Student: Which surface of ribosome-binding factor A, from Candidatus Doudnabacteria, does this nanobody cover?
Target sequence: MSRRTEKVASLIQHEVGEFIIKLELPALTTISKVEITPDLKWGKLWVTVMGDDKEQKEVLSILGENLPELQRSLNQKLEMKFVPRIKFVLDHGEEYAAKINELLRKAHESR
Starting nanobody: QVQLQESGGGVVGPGGSLRLACAFSGRTDAILETAWFRQTPGEERDFVAAIRSSDGSTSYGDFVEGRFTITRDNAKNTVNLQMNFLKPEDTADYYCAAETREGPGVTIIYWGQGTQVTVSS

Tutor: It covers an exposed strand edge and the helix beside it. Numbering each chain sequentially, without an antibody scheme, nanobody CDR3 residues 105 to 109 pair their backbone with the target's Phe88, Leu90 and His92, near target Leu60 on the helix. The structures and outcomes here all come from computation, with nothing measured.

Student: Nanobody Glu99 forms salt bridges with target Lys44 and Lys87. What does p.Glu99Gln do?

Tutor: It is predicted to be harmful, and no reliable pose emerges. Glutamine has a similar shape but no charge, so attraction to the lysines probably matters.

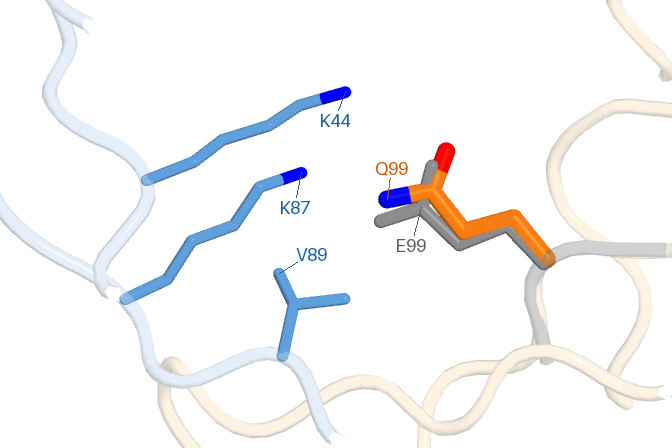
The p.Glu99Gln variant is laid onto the earlier pose near target Lys44, Lys87 and Val89, with the old side chain gray, the new one orange and target residues blue. Each close-up shows one of several predicted models, with close polar atoms joined by dashes; only those that persist from model to model count as bonds in the text.

Student: Thr107 pairs its backbone with target Phe88 and Leu90, and its side chain hydrogen-bonds to the Phe88 backbone. What about p.Thr107Ser?

Tutor: The modelled interface improves, making this design the incumbent, the best so far. The pairing stays while the side-chain bond goes. The contacts don't explain the gain, though a smaller residue may fit more easily.

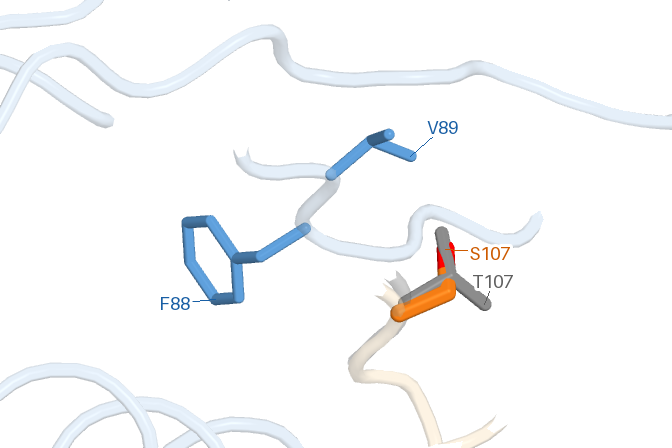
A close-up shows p.Thr107Ser beside target Phe88 and Val89.

Student: Ser107 now holds that backbone pairing. How does p.Ser107Val fare?

Tutor: It is far inferior by the score, with no trustworthy pose. Valine resembles threonine with a methyl replacing the hydroxyl, which suggests that the hydroxyl is valuable here.

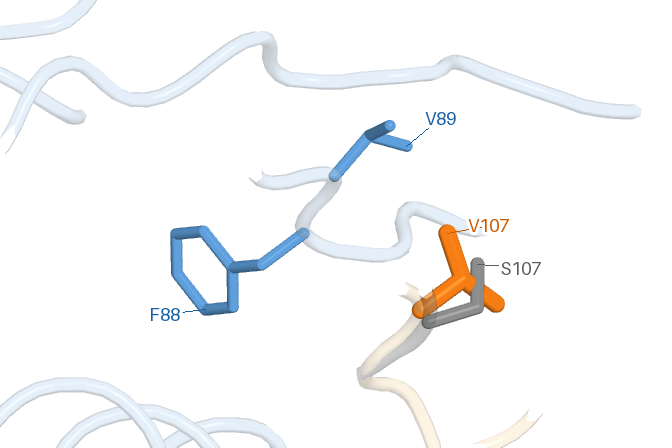
The p.Ser107Val mutation appears with target Phe88 and Val89.

Student: And p.Ser107Leu, at the same paired position?

Tutor: That is predicted to be damaging. Leucine keeps the pairing and rests against target Lys87 and Val89, but this apparently doesn't make up for losing a small polar side chain.

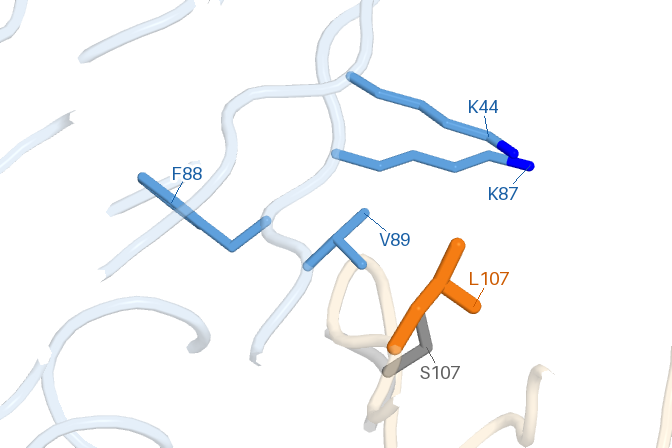
Target Lys44, Lys87, Phe88 and Val89 are drawn around p.Ser107Leu.

Student: What if p.Ser107Tyr replaces the serine facing that strand?

Tutor: The modelled interface deteriorates sharply, and the binder has no dependable placement. A hydroxyl on the end of a large ring seems no substitute for one near the backbone.

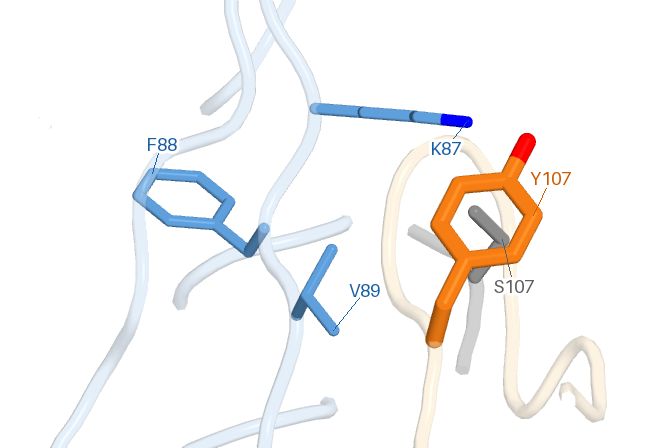
This view shows p.Ser107Tyr with target Lys87, Phe88 and Val89.

Student: Glu102, also in CDR3, has no consistent target contact. What comes of p.Glu102Phe?

Tutor: It is predicted to be advantageous and joins Ser107 in the incumbent. The ring lies against target Lys57, Leu60 and Ser61, probably burying nonpolar helix surface. Nanobody Val106 regains contact with target Phe88, while Glu99 loses its bridge to target Lys44 and Ile109 loses contact with target Asp91.

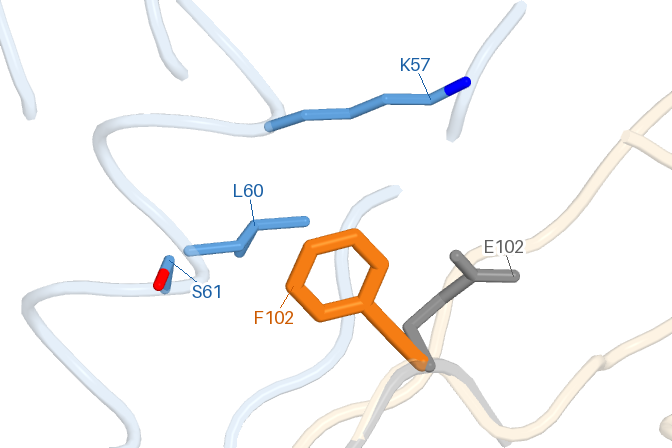
The p.Glu102Phe mutation is shown with target Lys57, Leu60 and Ser61.

Student: Arg52, in CDR2, makes no lasting contact with the target. What about p.Arg52Lys?

Tutor: It is predicted to be harmless but no real help, so the incumbent stands. Lysine keeps the charge and likewise stays off the target. Glu99 recovers its bridge to target Lys44, without evident benefit.

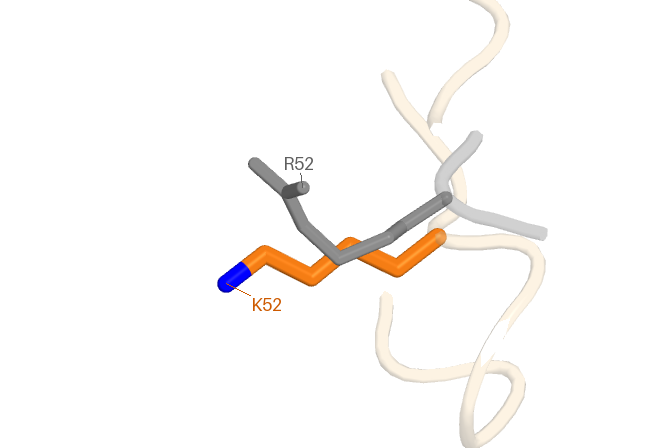
The close-up of p.Arg52Lys has no target residue near enough to draw.

Student: Val106 sits against target Leu60 and Phe88. What happens with p.Val106Arg?

Tutor: The design is far inferior by the score and lacks a credible pose. A long, charged side chain probably cannot settle into this hydrophobic spot between helix and strand.

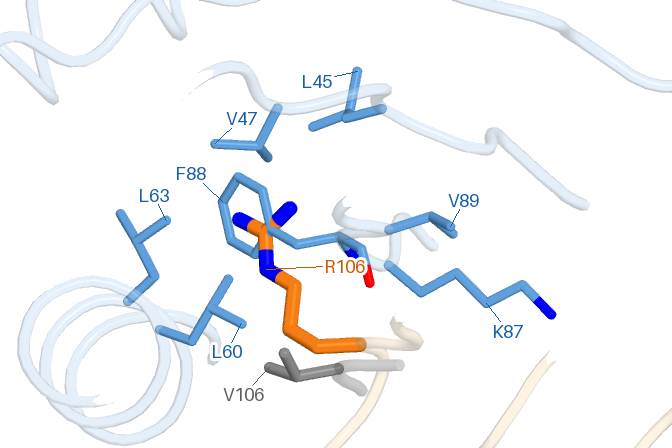
The p.Val106Arg variant is laid onto the earlier pose near target Leu60, Leu63 and Phe88.

Student: Back at Ser107, paired with target Phe88 and Leu90, what does p.Ser107Trp give?

Tutor: It is predicted to be very damaging. Tryptophan keeps the pairing and touches target Lys44, Lys87 and Val89, and the Glu99 and Ile109 contacts lost earlier return. But the binder shifts, perhaps to accommodate the ring, so extra contacts need not mean a better fit.

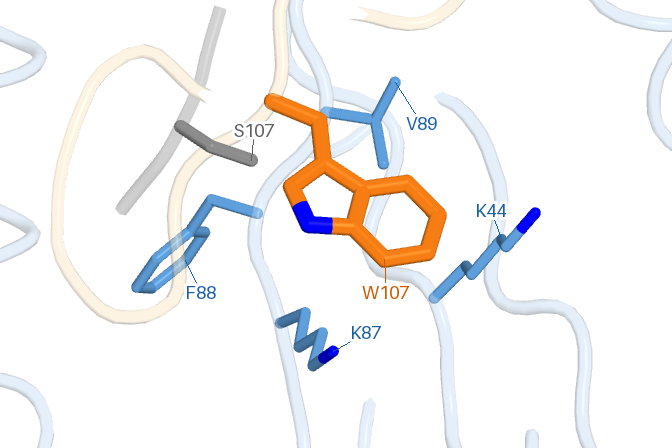
Target Lys44, Lys87, Phe88 and Val89 accompany p.Ser107Trp.

Student: Phe102 covers target Lys57, Leu60 and Ser61. How does p.Phe102Ser compare?

Tutor: The modelled interface deteriorates greatly, leaving no convincing pose. Serine is presumably too small and polar to cover that patch.

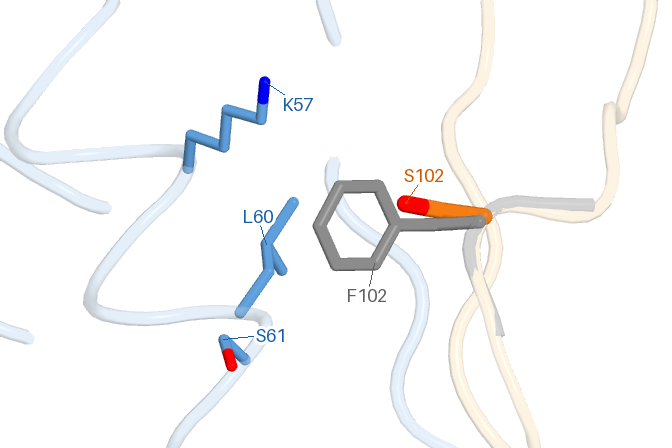
This view places p.Phe102Ser beside target Lys57, Leu60 and Ser61.

Student: Ser107 bonds to the target strand through its backbone. What about p.Ser107Pro?

Tutor: It is predicted to be very harmful, and the pose becomes uncertain. Proline lacks the amide hydrogen used in strand pairing and constrains the backbone, either of which could be responsible.

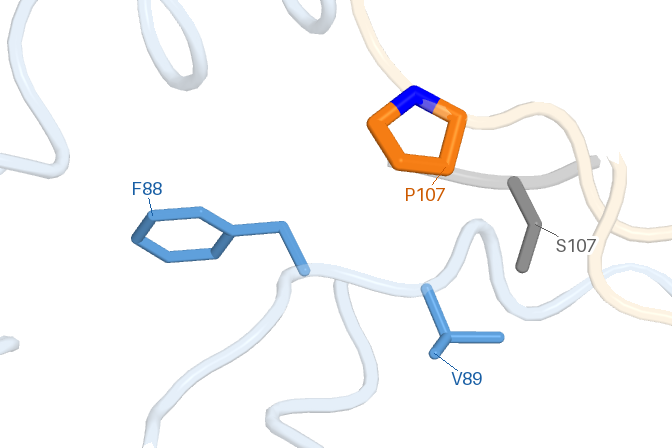
A close-up shows p.Ser107Pro with target Phe88 and Val89.

Student: Gly105 makes a backbone hydrogen bond with target Phe88. What follows from p.Gly105Trp?

Tutor: By the score, it is far inferior. The bond survives, tryptophan reaches target Leu67, and Glu99 regains target Lys44. However, the binder moves and Phe102 loses target Ser61, suggesting too little room for such bulk.

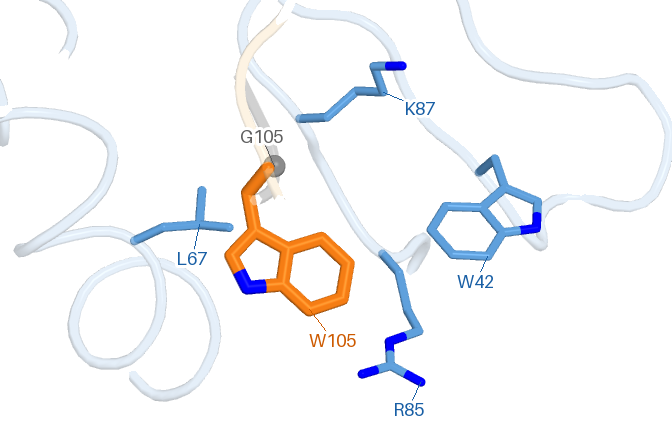
The p.Gly105Trp mutation is drawn with target Trp42, Leu67, Arg85 and Lys87.

Student: And p.Phe102Tyr, on the ring that meets target Lys57, Leu60 and Ser61?

Tutor: The modelled interface deteriorates. Tyrosine still lies on target Lys57 and Leu60 and hydrogen-bonds to the Lys57 backbone, while Glu99 again bridges to target Lys44. Contact with target Ser61 disappears, so the hydroxyl may pull the ring from its best position.

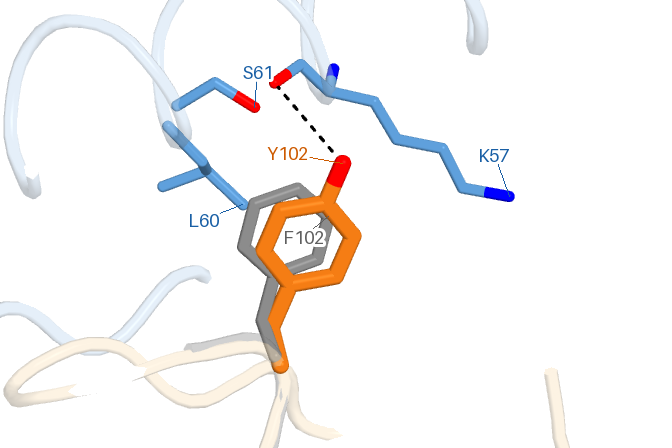
Target Lys57, Leu60 and Ser61 are shown around p.Phe102Tyr.

Student: Ile108 leans on target Leu60 and His92. What does p.Ile108Tyr do?

Tutor: It is predicted to be severely damaging. Tyrosine adds hydrogen bonds to target Asp53 and Gln56 and packing with target Lys57 and Leu90, but the pose changes. Nanobody Ile109 loses its backbone bond to target His92, and Tyr110 loses contact with that histidine. The larger ring may pry this end of the pairing open.

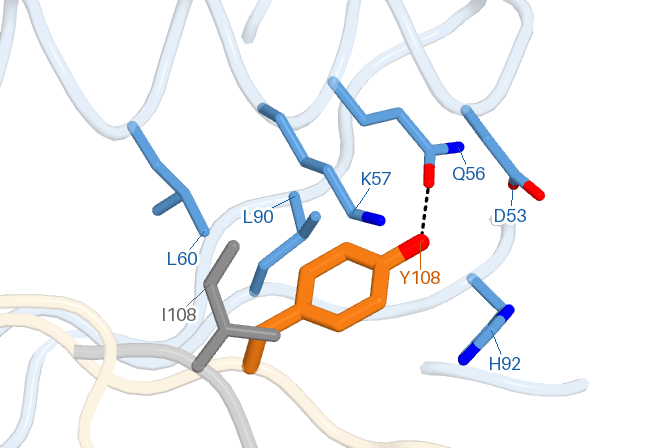
The p.Ile108Tyr mutation appears with target Asp53, Gln56, Lys57, Leu60, Leu90 and His92.

Student: Gly103 has no regular contact with the target. How about p.Gly103Val?

Tutor: This design is superior by the score and becomes the incumbent. Valine only grazes target Leu60 and Gly64, so the contacts explain little. It may restrain the loop in a useful shape.

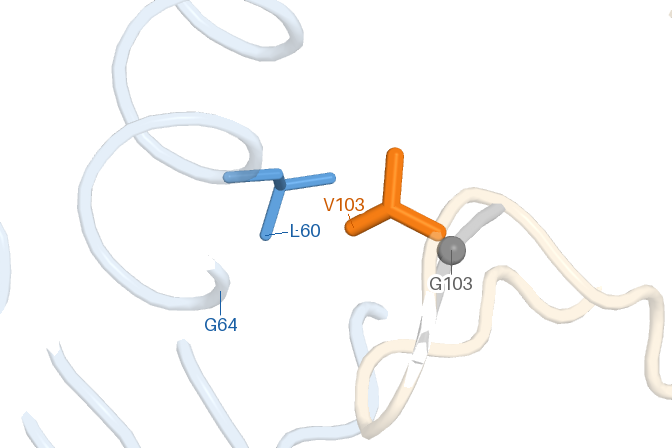
This view shows p.Gly103Val near target Leu60 and Gly64.

Student: Arg101 has no stable partner on the target. What does p.Arg101Glu change?

Tutor: The reversal is predicted to be tolerated, with no clear gain, and is not kept. Glutamate finds no partner either, so charge here seems unimportant.

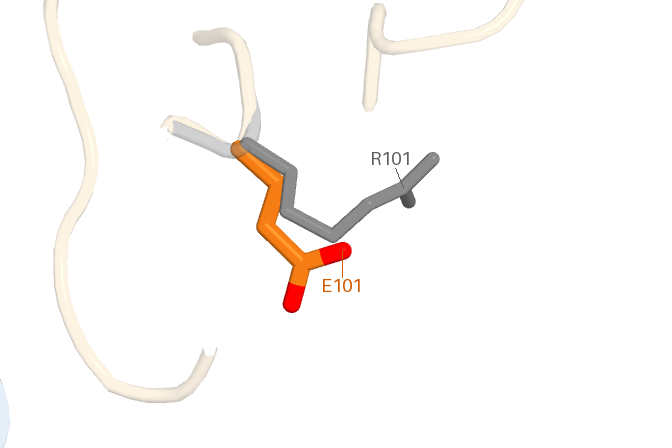
No target residue lies close enough to be drawn with p.Arg101Glu.

Student: Thr100 makes no persistent target contact. What about p.Thr100Ser?

Tutor: The modelled interface is about as good as before, and the incumbent stays. Serine also remains off the target, probably explaining the indifference, although framework Trp111 picks up contact with target Gly93.

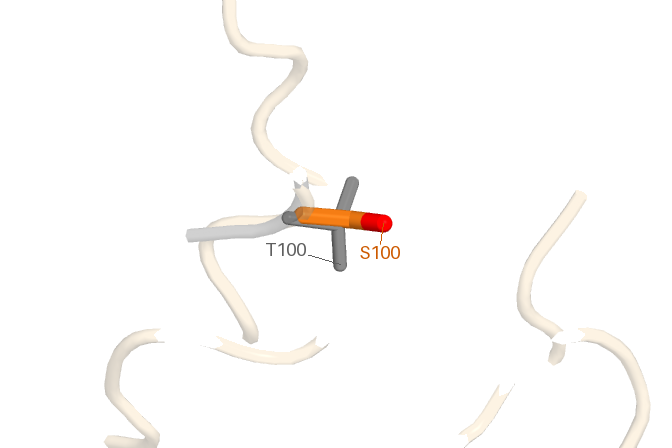
The p.Thr100Ser mutation is shown without target residues, none being near enough.

Student: Which design comes out best overall?

Tutor: The one carrying p.Glu102Phe + p.Gly103Val + p.Thr107Ser. It is far superior to the start by the score, though its predicted interface has only moderate confidence. In this model, Ser107 also hydrogen-bonds to target Lys87 and touches target Val89.
Final nanobody: QVQLQESGGGVVGPGGSLRLACAFSGRTDAILETAWFRQTPGEERDFVAAIRSSDGSTSYGDFVEGRFTITRDNAKNTVNLQMNFLKPEDTADYYCAAETRFVPGVSIIYWGQGTQVTVSS

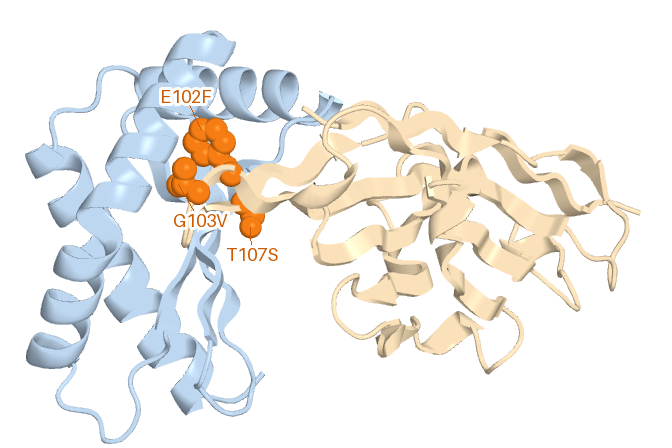
The whole final complex shows the target in pale blue, the binder in pale orange and the side chains that differ from the start as orange spheres.

Student: So what does this target want from a binder?

Tutor: The predictions favor a CDR3 whose residues 105, 107 and 109 pair through the backbone with target Phe88, Leu90 and His92. Along that stretch they favor glycine at 105, serine at 107, and compact hydrophobic side chains at 106 and 108 facing target Leu60. They also favor phenylalanine at 102 against the helix, valine at 103, and a negative charge at 99 near target Lys87.

Nanobody Ile109 on target Trp46 and Val89, Tyr110 on target His92, and Trp111 bonded to target Asp91 complete the modelled interface, but no mutation tests them. Positions 52, 100 and 101 each accept the one replacement tried.

The predictions disfavor neutralizing 99, putting arginine at 106, using serine or tyrosine at 102, and placing proline or hydrophobic side chains at 107. Large rings at 105, 107 and 108 fare especially badly, even when they add contacts.